# Substitutions in an antibody Fv against an MqsR family toxin

## The starting design

The starting design is an antibody Fv, a pair of heavy and light variable domains. Its target is an MqsR family toxin of a type II toxin-antitoxin system from Thermodesulfobacteriota, possibly only one domain of the protein. All structures and binding outcomes here come from computer prediction, not measurement.

Target sequence: MSTIGYMVMVKDKPHYSLGKVRMLAKQENGCRITMRARETARNDFGWGVGEIKRAISKLQQSDFHKSNYKFNNPKIHVDYYKAENLIGEKVYTHFRIEDGVLIIDSFKEI

Starting design: VH: EVQLQESGPSLVKPSQTLSLTCSVTGDSITNNYWSWIRKFPGNKLEYMGYIFDSGGALYHPSLKSRISITRDTSKNQYYLQLNSVTTEDTATYYCARLGLDYWGQGTSVTVSS VL: DIVLTQSPATLSVTPGDSVSLSCRASQSVSERLHWYQQKSHESPRLLIKYASELESGIPSRFSGSGSGTDFTLSINSVETEDFGMYFCQQRKGGRWTFGGGTKLEIK

Predicted structure:
Amino acid sequence: MSTIGYMVMVKDKPHYSLGKVRMLAKQENGCRITMRARETARNDFGWGVGEIKRAISKLQQSDFHKSNYKFNNPKIHVDYYKAENLIGEKVYTHFRIEDGVLIIDSFKEI
Amino acid sequence: EVQLQESGPSLVKPSQTLSLTCSVTGDSITNNYWSWIRKFPGNKLEYMGYIFDSGGALYHPSLKSRISITRDTSKNQYYLQLNSVTTEDTATYYCARLGLDYWGQGTSVTVSS
Amino acid sequence: DIVLTQSPATLSVTPGDSVSLSCRASQSVSERLHWYQQKSHESPRLLIKYASELESGIPSRFSGSGSGTDFTLSINSVETEDFGMYFCQQRKGGRWTFGGGTKLEIK
Repeated sequence: MSTIGYMVMVKDKPHYSLGKVRMLAKQENGCRITMRARETARNDFGWGVGEIKRAISKLQQSDFHKSNYKFNNPKIHVDYYKAENLIGEKVYTHFRIEDGVLIIDSFKEI
Repeated sequence: EVQLQESGPSLVKPSQTLSLTCSVTGDSITNNYWSWIRKFPGNKLEYMGYIFDSGGALYHPSLKSRISITRDTSKNQYYLQLNSVTTEDTATYYCARLGLDYWGQGTSVTVSS
Repeated sequence: DIVLTQSPATLSVTPGDSVSLSCRASQSVSERLHWYQQKSHESPRLLIKYASELESGIPSRFSGSGSGTDFTLSINSVETEDFGMYFCQQRKGGRWTFGGGTKLEIK
């Protein structure tokens, strides 16, 4: 039985440019952080919204881990980062851009 | 290779502002984040805060009302201001890269009448 | 604030001995506990990060262990250059604190 074409391989390149991610993180109403990401960022790092956005703006290409699409919506890609030194912290984060808004779904310690 | 050096007065009177300078060589201060730490008599260390490469800063909450960390990228220096000092602020002050992997030599500051 | 209690305050040993230094946190800091050495007239030096990760350039006779509230720095076969102060530091949340230190001195 053929493997369906939606079994997309994990990409080794980010789907979203960090330039666009940084721009949206700075923009008023350009970024939304989920309640779960806010809670883990507070608990792990003591960081609020401002610190999270600043950290996102410091991500480097070398911090990129993988890109994959949302299983139940293959039009939406999610970029995953594992940063070993992001403002002095080891940070796991993943995010997507929908309708011009950066949505940070996860922000926690590695 | 990365080197940090503190400078400033060794004696400050109570109620004045303590102002210290950290000179960084071997790296641009815009490429990293930079901290101030102090060591009290009796070997107690206190982390005071740090400055981001964009000039924003985070401070230990106990100092937040009277501390300021700023920078001058053209001089490759960053600064500590601590307002309204008392004798309890007598300490050796260190500047350090955020990961605390490179430290300055430290500068001794006495707060006394 | 999370209080870090280091014990003993002073540890007197002969070179070649193996030793353990304790750091106990007043509440869980998970693995976010780091160790520093400070010798006389020197600045602190990072030894161990995240409880057990040896910093680059630090001799393998140093090791760290623990999680939560109980942490140990171990020195296997103490050398003469190891005498000095040892501090633990926690970085959980936004309130970073140091322990009071353990002095490692020659017997």

Binder residues carry H: for the heavy chain or L: for the light, and target residues have no prefix. Numbering runs sequentially along each chain, without an antibody numbering scheme.

The heavy chain sits against a target helix bearing E51, R54 and K58 and a loop bearing I87 and G88. H:Y33, H:Y50 and H:F52 gather around I87, with H:Y33 also reaching K58 and H:F52 reaching R54. H:D53 forms a salt bridge with K58, H:L58 rests on E51, and H:L98 rests on G88.

The light chain meets a more acidic surface. L:R32 pairs with strand residues E89 and E109, lies against F45 and hydrogen-bonds to the D44 backbone. L:K92 pairs with D44 and E109, while L:Y50 and L:E53 engage K90. Each mutant is made from the working design, the best so far, and compared with it.

## H:Y33L, H:G56L and H:L98Y

Together, H:Y33L, H:G56L and H:L98Y appear to improve predicted binding greatly. In CDR-H1, H:L33 keeps the tyrosine's contact with I87 but gives up K58. In CDR-H2, where glycine only grazes R54, H:L56 packs against E51. In CDR-H3, H:Y98 keeps the contact with G88 and adds packing and a hydrogen bond to E89, which suits a ring tipped with a hydroxyl. L:R32 also gains packing against E109.

The gain cannot be assigned to any one substitution. All three are carried into the working design.

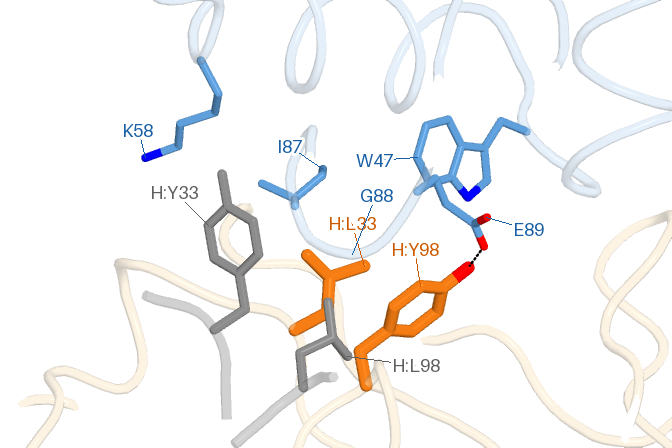
H:L98Y and H:Y33L near target W47, K58, I87, G88 and E89, with old side chains gray, new ones orange and target residues blue. Each close-up shows one of several predicted models, with close polar atoms joined by dashes; the discussion ignores those that don't recur across predictions.

## H:L58N

H:L58N is predicted to be an affinity-neutral change. In the working design, this CDR-H2 leucine only brushes G46, W47 and E51, and asparagine is similarly loose against G46 and E51. The position probably contributes too little for its polarity to matter. H:L58 stays.

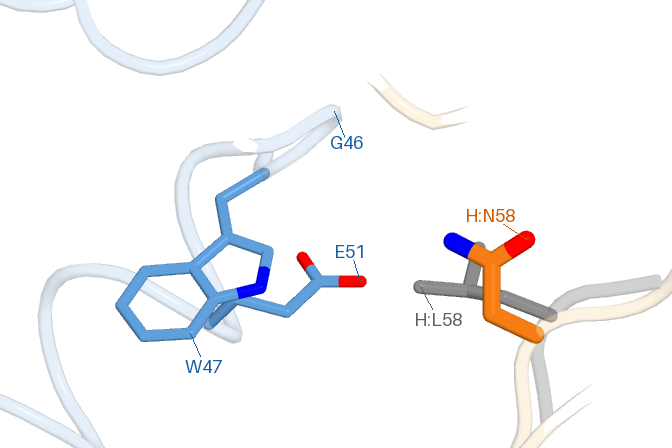
H:L58N beside target G46, W47 and E51.

## H:Y98R

The predicted binding outlook for H:Y98R is negative. Arginine forms a salt bridge with E89, but the tyrosine's packing on G88 and E89 disappears. The ring's fit seems to be worth more than an added charge, perhaps because L:R32 and L:R91 already pair with E89. H:Y98 is retained.

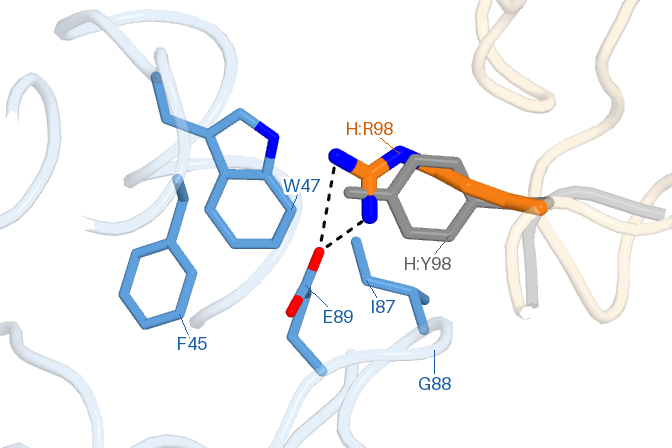
H:Y98R with target F45, W47, I87, G88 and E89.

## L:Y50F, L:K92V and L:G93R

L:Y50F, L:K92V and L:G93R together appear to impair predicted binding severely. The mutant cannot be placed on the target with confidence, so only the old contacts offer clues.

In CDR-L2, phenylalanine lacks the hydroxyl with which L:Y50 can bond to the G88 and K90 backbone. In CDR-L3, valine cannot replace the salt bridge from L:K92 to E109. L:G93 makes backbone-to-backbone hydrogen bonds with N43 and D44, a close approach that may leave no room for arginine. Any of these could contribute, and none is kept.

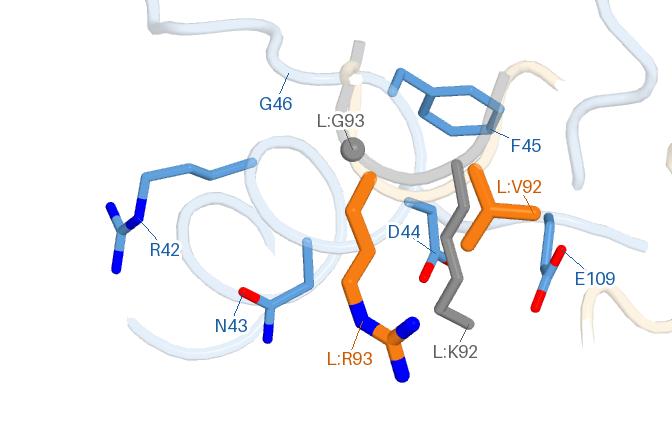
L:G93R and L:K92V near target R42 through G46 and E109.

## L:R32N

L:R32N is predicted to reduce affinity. The CDR-L1 arginine packs against F45 and E109 and forms salt bridges with E89 and E109. Asparagine, shorter and uncharged, makes only glancing contact with D44 and those glutamates. This acidic patch likely calls for both reach and positive charge, and L:R32 stays.

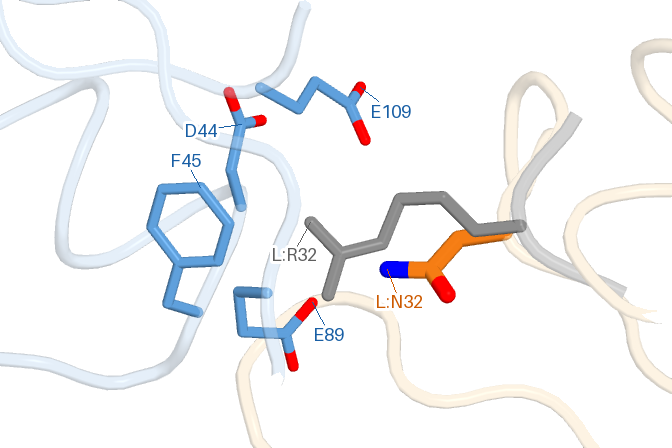
L:R32N among target D44, F45, E89 and E109.

## L:Y50Q

For L:Y50Q, the computed binding outlook is unfavorable. Tyrosine lies along K90 and hydrogen-bonds to the backbone of G88 and K90, whereas glutamine hardly reaches K90. H:Y98 also loses its packing on G88. Glutamine can form hydrogen bonds, so the missing feature is probably a rigid ring that covers the lysine and holds a polar group in place. L:Y50 is retained.

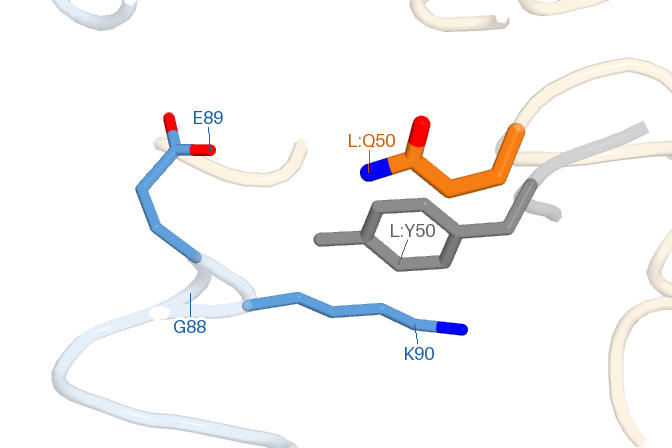
L:Y50Q next to target G88, E89 and K90.

## L:S30W

L:S30W appears to impair predicted binding sharply. The small CDR-L1 serine hydrogen-bonds to E109, and the tryptophan mutant yields no reliable bound arrangement. Losing the hydroxyl may matter, as may forcing a large ring into a polar spot. The working design keeps L:S30.

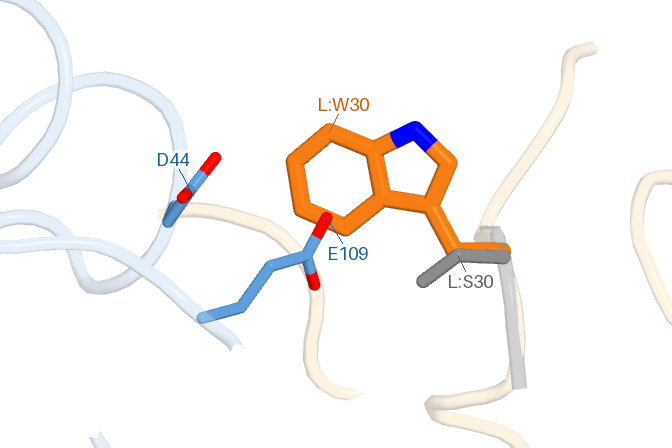
L:S30W laid onto the earlier design's pose, beside target D44 and E109.

## H:F52T

The H:F52T mutant is expected to have lower affinity. The CDR-H2 phenylalanine spans W47, E51, R54 and I87, while threonine just grazes E51. Elsewhere, H:Y50 loses a hydrogen bond to W47 and H:Y98 loses its packing on G88.

Charged residues such as E51 and R54 have nonpolar stems that a broad ring can cover. Threonine is probably too small to do this or to support its neighbors. H:F52 stays.

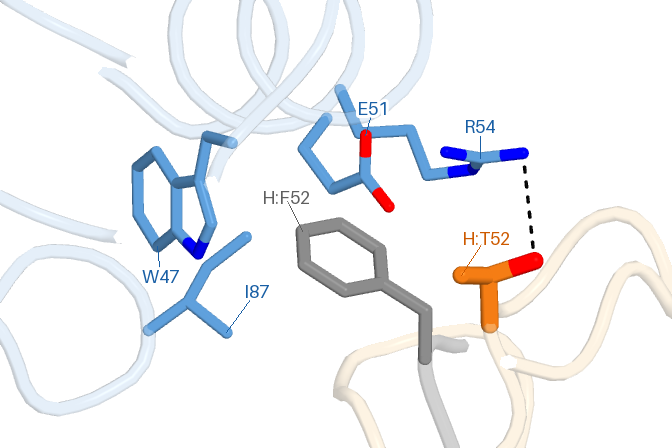
H:F52T with target W47, E51, R54 and I87.

## L:R91H

The predicted binding outlook for L:R91H is neutral. The CDR-L3 arginine forms a salt bridge with E89 and a hydrogen bond to the G88 backbone. Histidine keeps only a hydrogen bond to E89. L:R32 also loses packing on E109, and L:Y50 loses its bond to the K90 backbone.

The contacts do not explain why these losses cost so little, though a hydrogen-bond partner for E89 may be enough here. L:R91 stays.

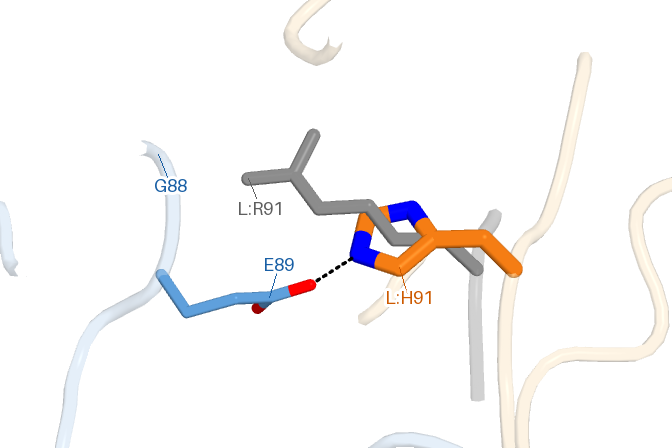
L:R91H beside target G88 and E89.

## L:K92R

L:K92R appears to have no effect on predicted binding. Arginine preserves the lysine's salt bridge with E109, as is natural for another long, positive side chain. H:F52 loses contact with I87 without an evident penalty. The substitution is not carried forward.

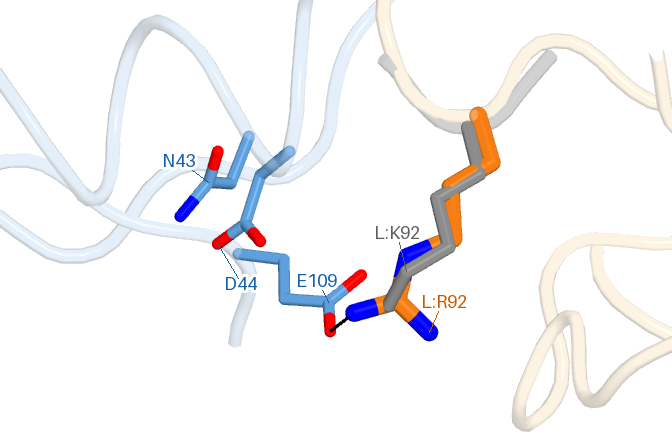
L:K92R near target N43, D44 and E109.

## L:Y50Q, L:R91K and L:G94F

The combination of L:Y50Q, L:R91K and L:G94F is predicted to reduce affinity greatly. No dependable pose emerges. L:Y50Q is already unfavorable alone, but the larger loss suggests that the other substitutions add to it.

Lysine keeps the charge of L:R91 but may not reach both E89 and the G88 backbone. L:G94 in CDR-L3 bonds backbone to backbone with F45, and phenylalanine could crowd that contact or distort the loop. These possibilities are not separated, and all three substitutions are dropped.

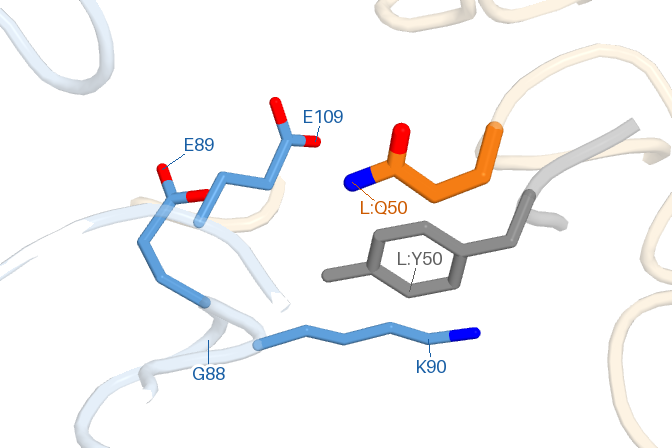
L:Y50Q with target G88, E89, K90 and E109.

## H:L56S, L:E31K and L:E55Q

For H:L56S, L:E31K and L:E55Q together, the computed binding outlook is neutral. Serine gives up the leucine's packing on E51. The light-chain positions, in CDR-L1 and CDR-L2, make no lasting target contact before or after their charges change. The H:L56 contact therefore looks dispensable, although offsetting effects cannot be excluded. The working design is unchanged.

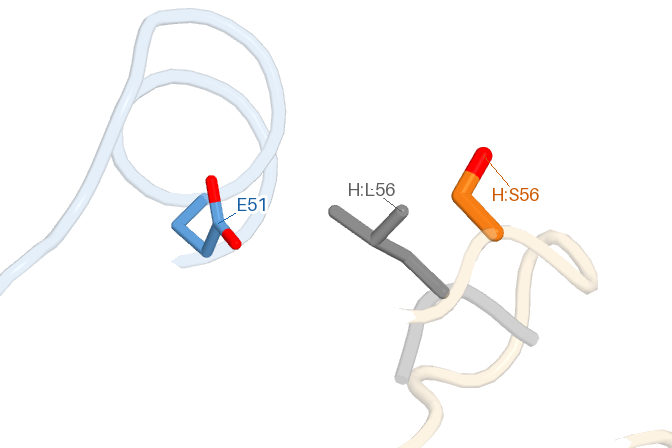
H:L56S beside target E51.

## H:L33P

H:L33P appears to leave predicted binding about the same. Proline packs against I87 as leucine does, suggesting that either aliphatic side chain can supply this modest hydrophobic contact. L:Y50 loses its hydrogen bond to the K90 backbone at no apparent cost. H:L33 remains in the working design.

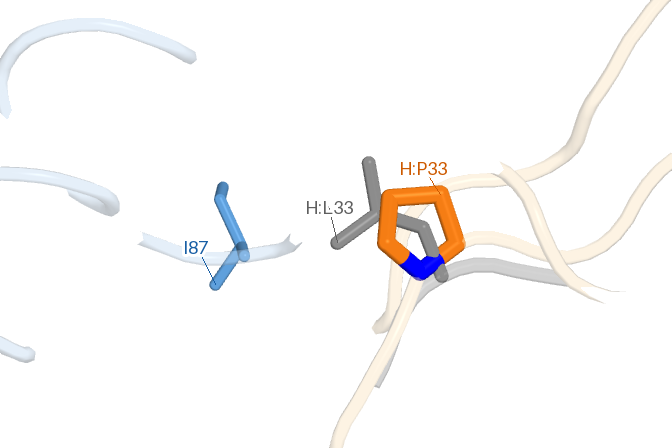
H:L33P next to target I87.

## L:K92H

L:K92H is a neutral change for predicted affinity. The salt bridge with E109 disappears, and histidine merely skims N43 and D44. That bridge seems optional, perhaps because L:R32 and L:S30 are also placed to serve E109. L:K92 stays.

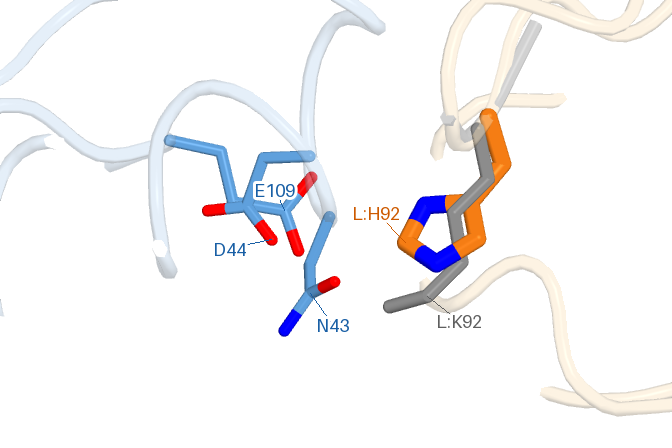
L:K92H with target N43, D44 and E109.

## L:W96K

The predicted binding outlook for L:W96K is positive. This CDR-L3 tryptophan has no persistent target contact, whereas lysine hydrogen-bonds to the F45 backbone. L:K92 also gains packing against D44. A flexible donor plausibly reaches a backbone carbonyl that the rigid ring cannot, and its charge may suit this acidic region. L:W96K joins the working design.

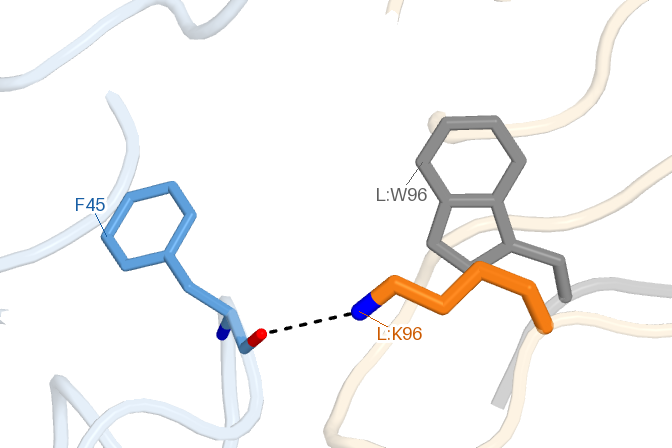
L:W96K near target F45.

## H:L33F

H:L33F appears to improve predicted binding. Leucine packs only against I87, while phenylalanine also covers W47, E51 and R54. Its neighbors rearrange: H:F52 leaves W47 and I87 and gains G50, H:Y50 moves its hydrogen bond from W47 to E51, and H:N31 gains one to K58.

The ring likely fills the space between the helix and the I87 loop more fully than leucine or proline. The original tyrosine is also aromatic, but it is never compared with phenylalanine in this background. H:L33F is carried forward.

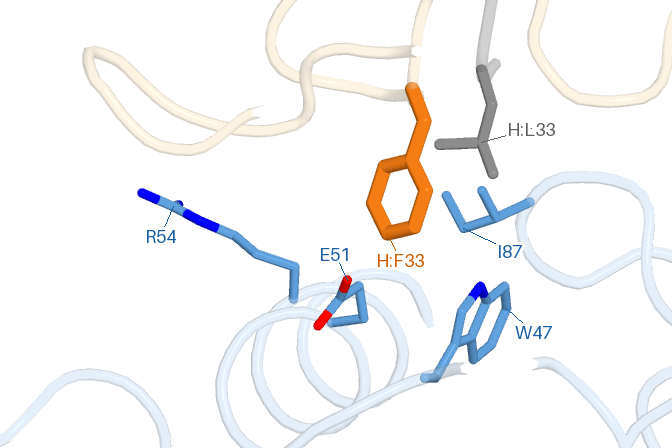
H:L33F among target W47, E51, R54 and I87.

## L:R91E

L:R91E is predicted to be a strongly affinity-reducing change. The mutant has no convincing placement on the target. Glutamate cannot donate arginine's hydrogen bond to the G88 backbone, and it would put a negative charge next to E89. Since histidine is tolerated, repulsion and the lack of a donor are likelier causes than the loss of positive charge alone. L:R91 is retained.

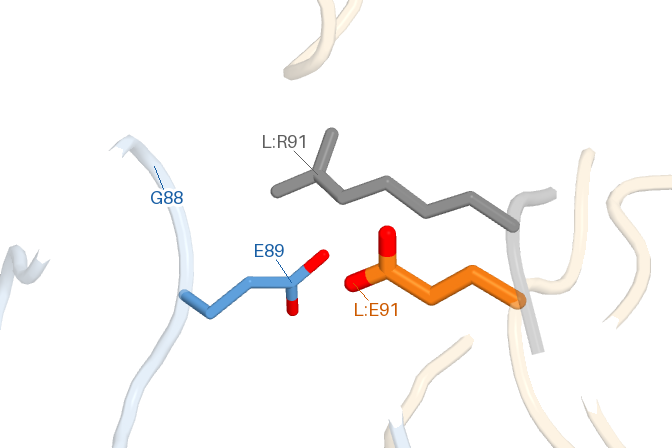
L:R91E beside target G88 and E89.

## The final design

The best design overall carries H:Y33F, H:G56L, H:L98Y and L:W96K relative to the start. Its predicted binding is far better, and its interface is modelled with confidence.

Final design: VH: EVQLQESGPSLVKPSQTLSLTCSVTGDSITNNFWSWIRKFPGNKLEYMGYIFDSGLALYHPSLKSRISITRDTSKNQYYLQLNSVTTEDTATYYCARYGLDYWGQGTSVTVSS VL: DIVLTQSPATLSVTPGDSVSLSCRASQSVSERLHWYQQKSHESPRLLIKYASELESGIPSRFSGSGSGTDFTLSINSVETEDFGMYFCQQRKGGRKTFGGGTKLEIK

H:Y98 now packs against W47, I87 and E89 and hydrogen-bonds to W47. H:D53 pairs with R54, while H:T30 and H:N31 bond to K58. Framework residue H:R71 lies close to R54, a possible source of repulsion. Neither H:L56 nor L:K96 is among the main final contacts, so the lysine's bond to F45 is only a tentative explanation of its benefit.

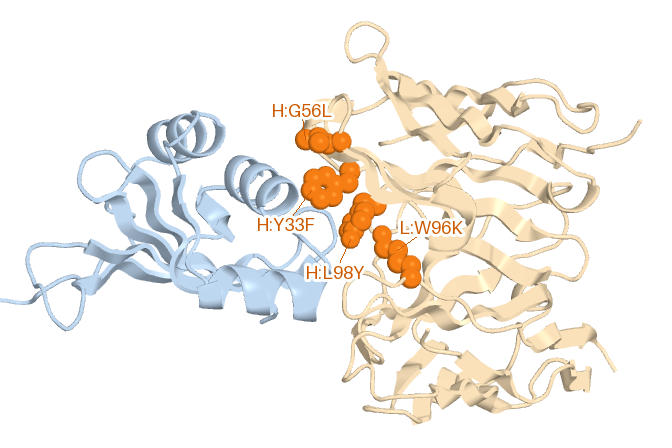
The final complex, with the target pale blue, the binder pale orange and side chains that differ from the start shown as orange spheres.

## What this target wants from a binder

On the heavy chain, the predictions favor aromatic rings at H:F33, H:F52 and H:Y98, which together cover W47, I87, E89 and the helix face around E51 and R54. On the light chain, they favor a long positive side chain at L:R32 for E89 and E109, and a hydrogen-bond donor, arginine or histidine, at L:91. They also favor tyrosine at L:50 against K90, a small polar residue at L:S30, and lysine over tryptophan at L:96.

The glycines at L:93 and L:94 lie against the target backbone and seem safest left alone, although they are changed only alongside other residues. H:58 and L:92 tolerate the replacements tried, and H:56 probably does too. The predictions argue against negative charge facing E89, bulk at L:30, and trading a well-packed ring for a smaller or more flexible polar side chain, even one that gains a salt bridge.